The target is ThiS, a small sulfur-carrier protein of thiamine biosynthesis. Its site spans part of a helix, nearby strands and loops, and a glycine tail.

Target sequence: MNLKINGNQIEVPASVKTVAELLTHLELDNRIVVVERNKDILQKDDHTDTSVFDGDQIEIVTFVGGG

Starting antibody Fv: VH: EVQLVESGGGLVQPGGSLRLSCAASGFNIIIYDMNWVRQAPGKGLEWVGFILSMVDGFTTEYSTSVKGRFTISRDNSKNTLYLQMNSLRAEDTAVYYCARTSPYNYFEFWGQGTLVTVSS VL: DIQMTQSPSSLSASVGDRVTITCRASSSVSYLHWYQQKPGKAPKLLIYDASKLQSGVPSRFSGSGSGTDYTLTISSLQPEDFATYYCQQYSNYQYTFGQGTKLEIK

Co-folded model of the target and the binder:
């Protein structure tokens, strides 16, 4: 599956099905982030229930730089 | 399997330039913070610099010993990290490692290293 | 810049000895890690985040400390533990290694 994440084409495993799983794949699950999927800003509580599909545009904004 | 393979080391004169490459396999380089670490023969480890992940804007930072002379870059289509070394000095003689950073800011995976010798 | 000072710089010890290596930072650090390096090899992580044992590392290795003062302990030295040990800090977009502690057989 290919996503556009922060302007970059990224191939992710087909096992990634939700925004929460995408964040885990990107090793961002323990960081404070805001996710926008196809121009829709998601609440944190929606990450586990929001699906990602091939060709989705994802913007990830971090609030605390680096760990 | 995660692998990092450095190349491009060799003999260069003081004041010269050299570009090192680090070919990554088993992961996508743009997702991770990537580092260069060097070790002079018989000496300790010295961090050289990093390039941050995509979500952190690919920001670079360097140790004071190399800032202004060395540049870290990447080619995402080749999954490759680079170190451009300019104005080389004898004290830059070292084995150069590339390394992938963990979420706890330790170096999780290392390459085998490539030797750079700066000598007349 | 944060300076990392290891003590001692070198150490001679016998198999079975308890060995303690210290690492002092010039100011508080966000993360502190310990590595083992054998000649001709890349460093190997032993302890991360001061006290957490990396997978596959023997339990005779332990770490402790916080703030500026950190300790690596080998509870009963084995022949394969003769190597050079480094601490490594991260804080504010900077990585710093200690100068290393060479552990030699007595």
């Amino acid at each position: 599956m290919n996503l556009k994440i922060n302007g970059n084409q990224i191939e992710v495993p087909a096992s990634v099905k939700t925004v929460a799983e995408l964040l885990t794949h990107l090793e961002l699950d323990n960081r404070i982030v805001v996710v926008e999927r196809n121009k829709d800003i998601l609440q944190k509580d929606d990450h586990t229930d929001t699906s990602v599909f091939d060709g989705d545009q994802i913007e990830i904004v971090t609030f605390v730089g680096g760990g | 399997e995660v692998q990092l393979v450095e190349s491009g080391g060799g003999l260069v004169q003081p004041g010269g330039s050299l570009r090192l490459s680090c070919a990554a396999s088993g992961f996508n380089i743009i997702i991770y913070d990537m580092n260069w670490v060097r070790q002079a023969p018989g000496k300790g480890l010295e961090w050289v610099g990093f390039i941050l992940s995509m979500v952190d804007g690919f920001t670079t930072e360097y140790s004071t010993s190399v800032k202004g002379r060395f540049t870290i870059s990447r080619d995402n289509s080749k999954n490759t990290l680079y170190l451009q070394m300019n104005s080389l000095r004898a004290e830059d003689t070292a084995v150069y490692y590339c390394a992938r950073t963990s979420p706890y800011n330790y170096f999780e995976f290392w390459g085998q290293g490539t030797l750079v010798t700066v000598s007349s | 810049d944060i300076q990392m000072t290891q003590s001692p710089s070198s150490l001679s010890a016998s198999v079975g000895d308890r060995v303690t290596i210290t690492c002092r930072a010039s100011s508080s650090v966000s993360y502190l890690h310990w590595y083992q390096q054998k000649p001709g090899k890349a460093p190997k992580l032993l302890i991360y985040d001061a006290s957490k044992l990396q997978s596959g590392v023997p339990s005779r290795f332990s770490g402790s400390g916080s703030g500026t003062d950190y300790t690596l302990t080998i509870s009963s030295l084995q022949p394969e533990d003769f190597a050079t040990y480094y601490c490594q800090q991260y804080s504010n977009y900077q990585y710093t290694f200690g100068q290393g502690t060479k552990l030699e057989i007595k």

Numbering is sequential along each chain. Binder residues are labelled heavy or light, and all others are the target's. Every structure and binding outcome here is computed, and none is measured. Each mutant is built on and compared with the incumbent, the best design so far.

The starting design has no reliable pose, so its contacts are unknown. Is binding tighter, looser or the same with heavy Met54Val/light Tyr31Leu?

Result: Looser, by prediction. The pose stays uncertain, leaving no contacts to explain why.

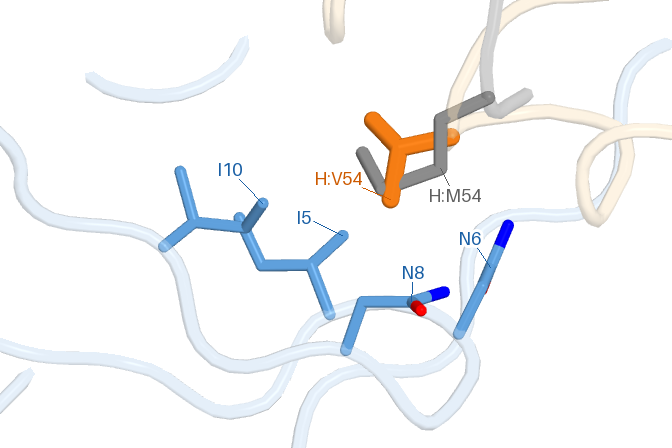
Heavy Met54Val near target Ile5, Asn8 and Ile10, with the old side chain gray, the new orange and the target blue. Here and below, any dashes link polar atoms that lie close in one sampled model; the text follows the consensus of the predictions, so the two can differ.

Suppose heavy Ile31Val/heavy Val55Leu/light Tyr93His are introduced instead. What happens to binding?

Result: It probably weakens, going by the model. Resizing two aliphatic side chains and exchanging a ring yields no dependable pose.

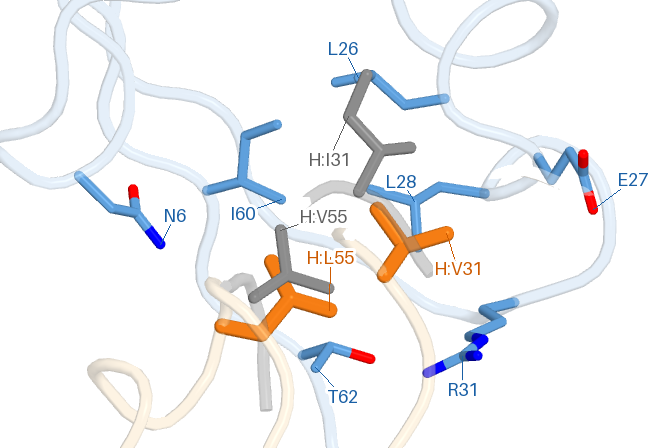
Heavy Val55Leu/Ile31Val near target Leu26, Leu28 and Ile60.

Does heavy Phe58Tyr/Arg100Tyr, adding a hydroxyl at one position and removing a charge at the other, push affinity up or down?

Result: Down, as modelled. Again, no trustworthy pose emerges to interpret.

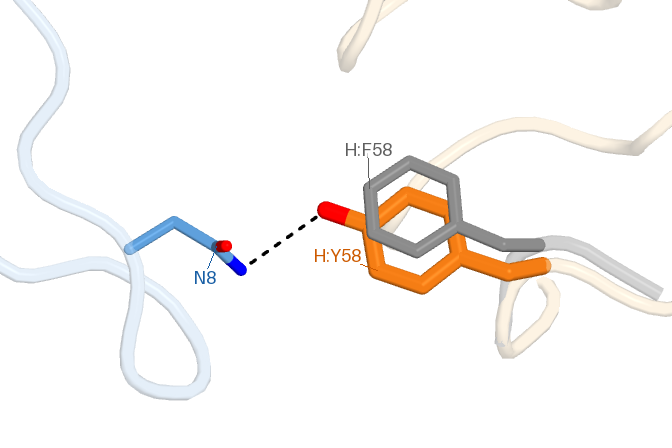
Heavy Phe58Tyr beside target Asn8.

Would heavy Asn105Ser/light Tyr93Leu, shrinking a residue in each CDR3, be a gain or a loss?

Result: Neither is predicted, so the starting design stays. Heavy Ser105 only grazes Gly66 and Gly67, and light Leu93 brushes Gly65, perhaps too lightly to matter.

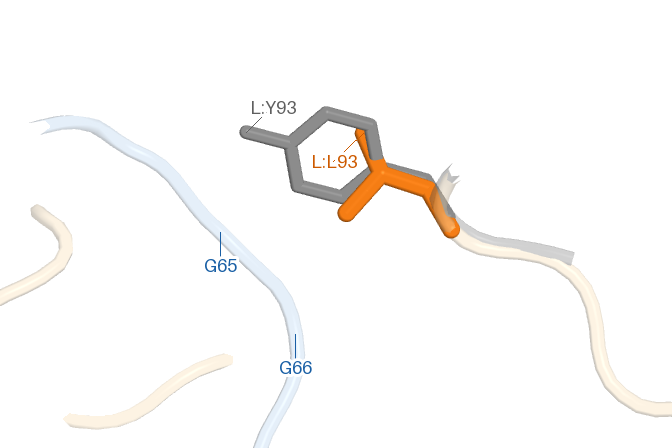
Light Tyr93Leu beside target Gly65 and Gly66.

Heavy Ile30Asn/Met54Trp puts a polar residue in CDR-H1 and a bulky ring in CDR-H2. What is your verdict: tighter, looser or the same?

Result: Looser, as computed. The pose remains unresolved, so the contacts offer no explanation.

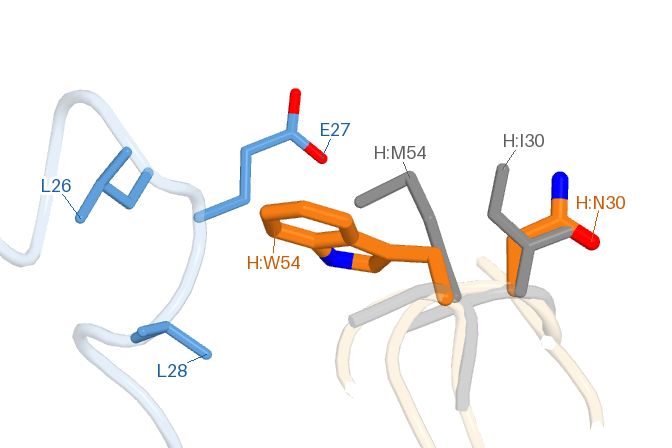
Heavy Met54Trp/Ile30Asn near target Leu26, Glu27 and Leu28, with the old binder laid onto the new pose.

Suppose heavy Arg100Lys is introduced, keeping a positive charge in CDR-H3. What happens to binding?

Result: It is predicted to improve, making this mutant the incumbent. Heavy Lys100 forms a salt bridge with Glu27 in a target loop. Arginine is also positive, so lysine's smaller charged tip may simply fit better.

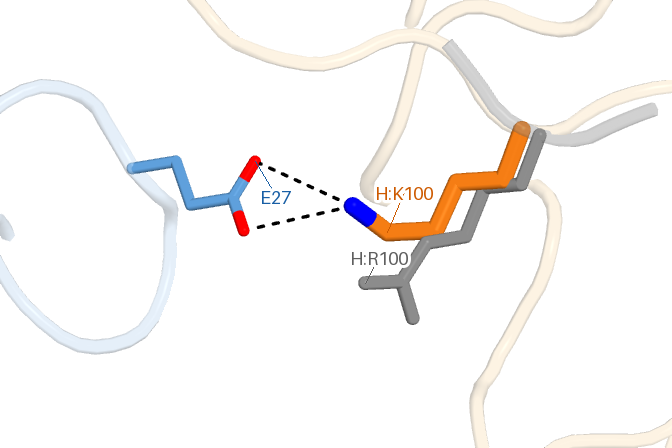
Heavy Arg100Lys beside target Glu27.

Heavy Thr101 grazes Glu27, and heavy Asn105 hydrogen-bonds to the Gly67 backbone. Does heavy Thr101Ser/Asn105His move affinity up or down?

Result: Up, by prediction, and both replacements are kept. The serine still grazes Glu27, while the histidine packs against Gly67. A ring may suit glycine's exposed backbone, though neither replacement is tested alone.

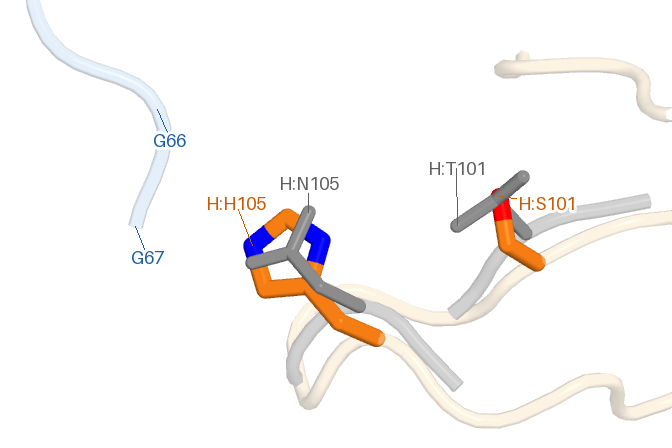
Heavy Asn105His/Thr101Ser near target Gly66 and Gly67.

Heavy Ile30 rests against the strand residues Asn8 and Ile10. Would heavy Ile30Asp be a gain or a loss?

Result: A predicted loss. Aspartate holds no lasting contact, probably because a short, charged side chain is a poor partner for hydrophobic Ile10.

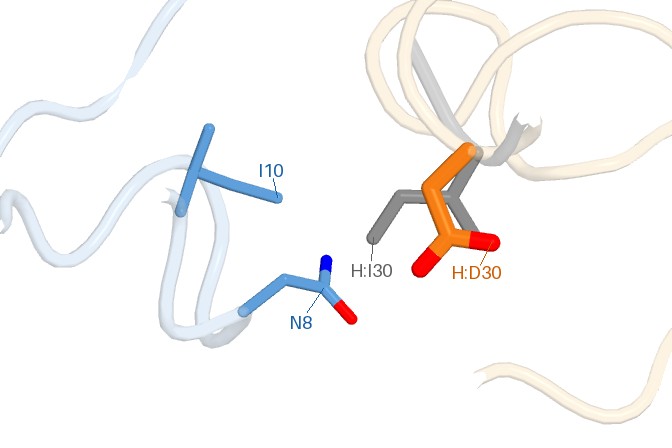
Heavy Ile30Asp beside target Asn8 and Ile10.

Heavy Tyr32 hydrogen-bonds to the His25 backbone and lies against Glu27, while heavy Met54 covers Ile5, Asn8 and Ile10. Is heavy Tyr32Arg/Met54Val tighter, looser or the same?

Result: Tighter, as modelled, and it becomes the incumbent. Arginine preserves tyrosine's contacts and adds a salt bridge to Glu27. Valine retains Asn8 and Ile10 but gives up Ile5. Elsewhere, heavy Ile31 gains His25 and light Tyr93 loses Gly66. The new charge pair is a plausible cause, but the two replacements cannot be separated.

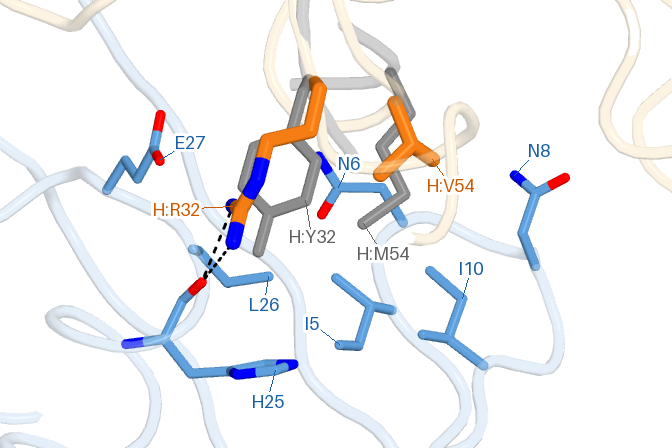
Heavy Met54Val/Tyr32Arg near target Asn8, Ile10, His25 and Glu27.

Light Tyr93 touches Val64 and Gly65 and hydrogen-bonds to the Val64 backbone; heavy Asp33 and light Tyr95 have no stable contact. Suppose heavy Asp33Asn/light Tyr93Asn/light Tyr95Phe are introduced. What happens to binding?

Result: It is expected to improve, and all three are carried forward. Light Asn93 merely brushes Gly66, but heavy Asn33, light Phe95 and heavy Phe50 now surround Gly67. Heavy Ser101 hydrogen-bonds to that glycine's backbone, and heavy Leu52 meets Gly66. Together, the replacements seem to make a snugger pocket for the tail.

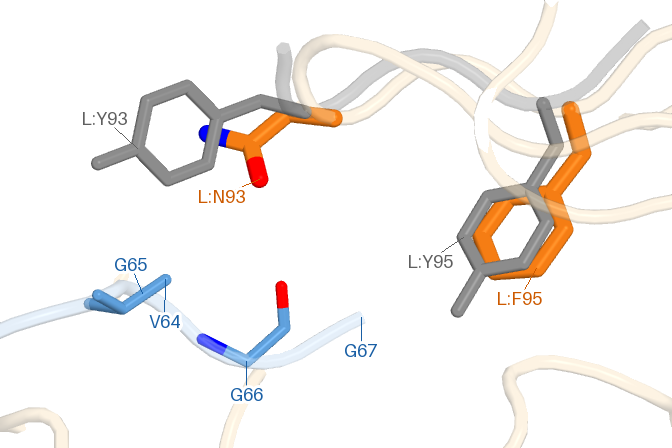
Light Tyr93Asn/Tyr95Phe along target Val64 to Gly67.

Heavy Ile30 contacts Asn8 and Ile10. Heavy His105 and light Tyr90 both touch Gly67, the histidine also bonding to its backbone. Does heavy Ile30Ala/heavy His105Arg/light Tyr90Val push affinity up or down?

Result: Far down, by prediction. Arginine hydrogen-bonds along the backbone from Gly65 to Gly67, and heavy Val54 gains Ile5. However, alanine only skims Ile10 and light Val90 loses the tail. The lost packing may outweigh the added bonds.

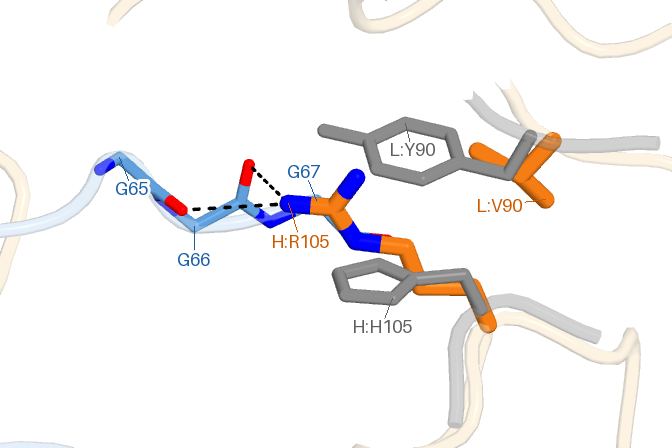
Heavy His105Arg/light Tyr90Val near target Gly65 to Gly67.

Heavy Arg32 holds His25 and Glu27, while heavy Asp56 forms a salt bridge with Arg31 and a hydrogen bond with Thr62. Would heavy Arg32Asp/Asp56Asn be a gain or a loss?

Result: A large predicted loss, with no reliable pose remaining. Reversing one charge and neutralizing the other presumably removes both salt bridges.

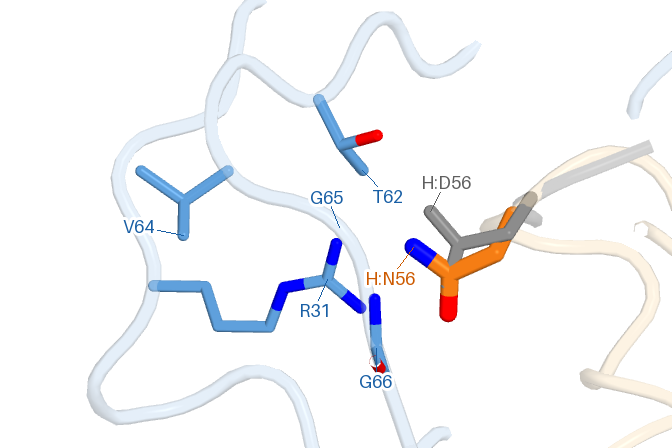
Heavy Asp56Asn near target Arg31 and Thr62, with the mutant laid onto the incumbent's pose.

Heavy Arg32 pairs with Glu27, heavy Pro103 leans on that same residue, and heavy Asn33 touches Gly67. Is heavy Arg32Leu/Asn33Lys/Pro103Ala tighter, looser or the same?

Result: Much looser, as computed. Lysine adds a hydrogen bond to the Gly67 backbone, and alanine's backbone adds one to Glu27. Yet leucine makes no steady contact, and heavy Phe58 leaves Asn8. Losing arginine's interactions may contribute, though its share is unknown.

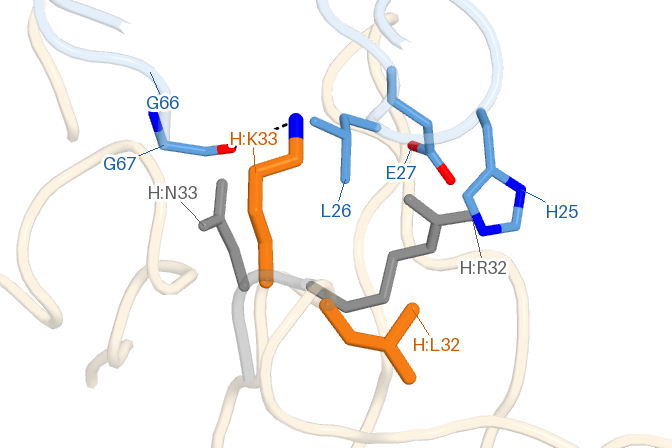
Heavy Asn33Lys/Arg32Leu near target His25, Glu27 and Gly67.

Light Phe95 lies against Gly67. Suppose light Phe95Leu is introduced alone. What happens to binding?

Result: It is predicted to weaken sharply. Leucine loses Gly67, heavy Phe50 and heavy His105 stop packing there, and heavy Ser101 loses its hydrogen bond. The phenyl ring appears to support the whole pocket.

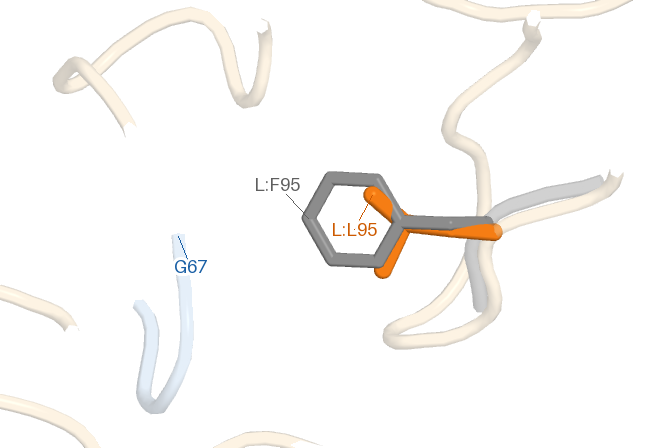
Light Phe95Leu beside target Gly67.

Heavy Leu52 touches Gly66, and heavy Phe58 touches Asn8. Does heavy Leu52Ile/Phe58Tyr send affinity up or down?

Result: Steeply down in the model. Isoleucine reaches Gly65 as well as Gly66, but tyrosine and heavy Val54 both lose Asn8, and heavy Ile31 loses His25. Altered branching or the added hydroxyl may shift the binder's seating.

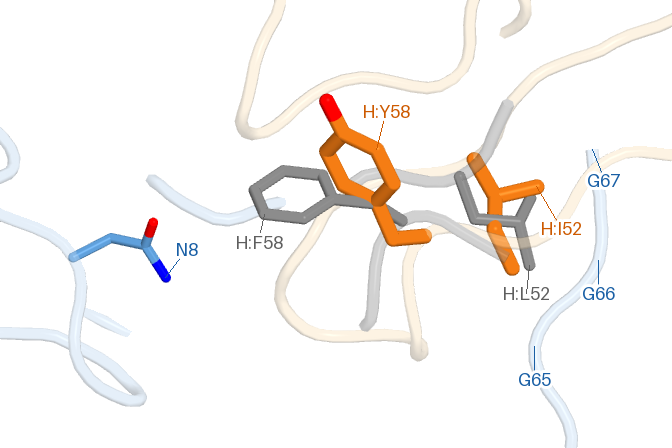
Heavy Leu52Ile/Phe58Tyr near target Asn8, Gly65 and Gly66.

Heavy Val55 sits against Leu28. Would heavy Val55Leu be a gain or a loss?

Result: A large loss is predicted. Leucine adds Leu26 and Ile60 to its contacts, while heavy Phe58 loses Asn8. The extra bulk may displace CDR-H2, but the contacts do not fully explain so large a drop.

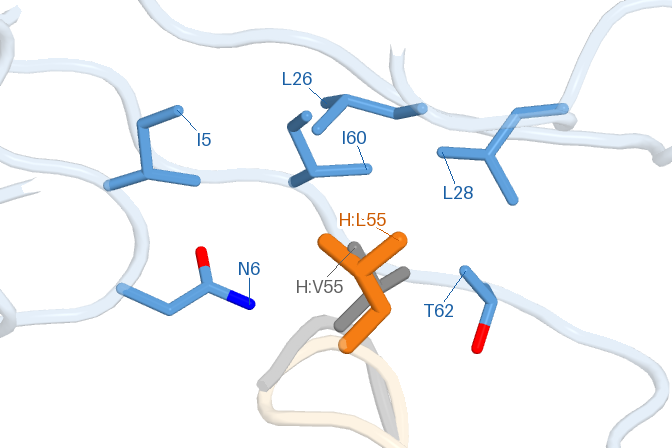
Heavy Val55Leu among target Leu26, Leu28 and Ile60.

Heavy Ile31 spans Ile10 and the helix residues His25 and Leu26, while heavy Val54 meets Asn8 and Ile10. Is heavy Ile31Gly/Val54Leu tighter, looser or the same?

Result: Far looser, by prediction. Glycine scarcely reaches Leu26, and leucine trades Asn8 for Ile5. Heavy Asp56 exchanges Thr62 for Val64 and Gly65, and heavy Asn28 bonds to the Glu11 backbone. These additions apparently cannot make up for the lost contacts.

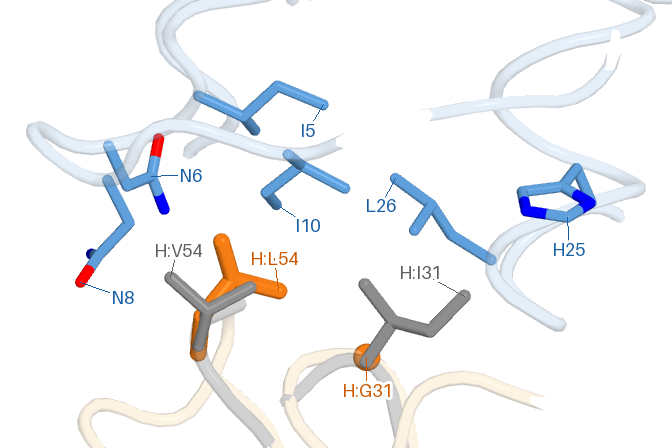
Heavy Val54Leu/Ile31Gly near target Ile5, Ile10, His25 and Leu26.

Heavy Arg32 engages His25 and Glu27, and heavy Phe58 rests on Asn8. Suppose heavy Arg32Asn/Phe58Ser is introduced. What happens to binding?

Result: It is expected to weaken greatly, and the pose becomes uncertain. Small, neutral side chains presumably replace neither the salt bridge nor the ring's packing.

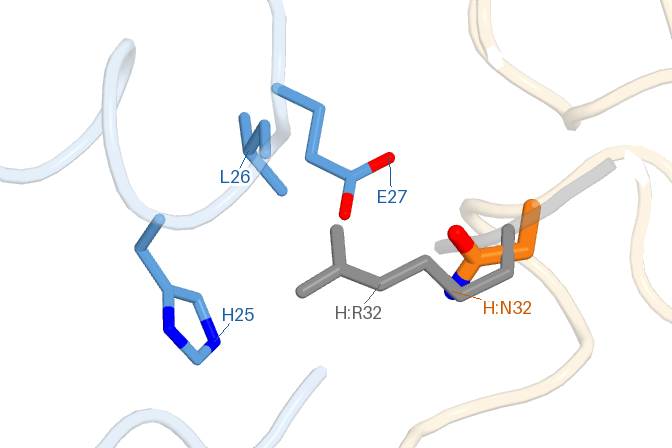
Heavy Arg32Asn near target His25, Leu26 and Glu27.

The best design carries heavy Tyr32Arg/Asp33Asn/Met54Val/Arg100Lys/Thr101Ser/Asn105His and light Tyr93Asn/Tyr95Phe. It has a confidently modelled interface and is predicted to bind far better than the start.

Final sequence: VH: EVQLVESGGGLVQPGGSLRLSCAASGFNIIIRNMNWVRQAPGKGLEWVGFILSVVDGFTTEYSTSVKGRFTISRDNSKNTLYLQMNSLRAEDTAVYYCAKSSPYHYFEFWGQGTLVTVSS VL: DIQMTQSPSSLSASVGDRVTITCRASSSVSYLHWYQQKPGKAPKLLIYDASKLQSGVPSRFSGSGSGTDYTLTISSLQPEDFATYYCQQYSNNQFTFGQGTKLEIK

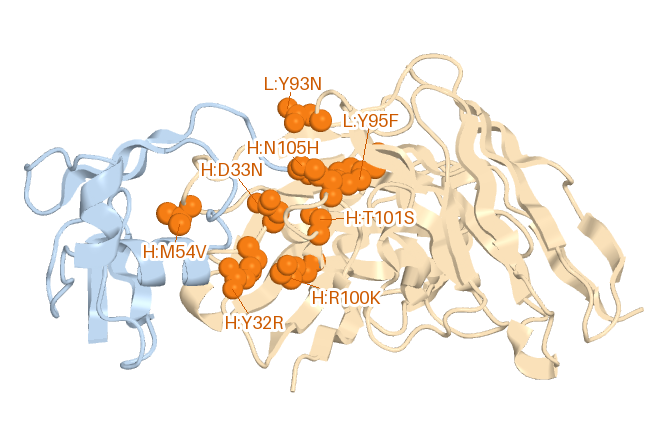
The final complex, with the target pale blue, the binder pale orange and the changed side chains as orange spheres.

The predictions favor complementary charges: heavy Arg32 and heavy Lys100 at target Glu27, and heavy Asp56 at target Arg31. Over the strands, helix and adjoining loop, they favor closely sized hydrophobic side chains, namely heavy-chain Ile30, Ile31, Val54, Val55 and Phe58. Around target Gly67, they favor an aromatic pocket of light Tyr90, light Phe95 and heavy Phe50, with neutral heavy Asn33 alongside and hydrogen bonds from heavy Ser101 and heavy His105.

Single replacements argue against aspartate at heavy 30 and leucine at heavy 55 or light 95. Combined replacements also caution against giving up heavy Arg32 or heavy Phe58. Extra contacts at one spot do not ensure better predicted binding when packing is lost elsewhere.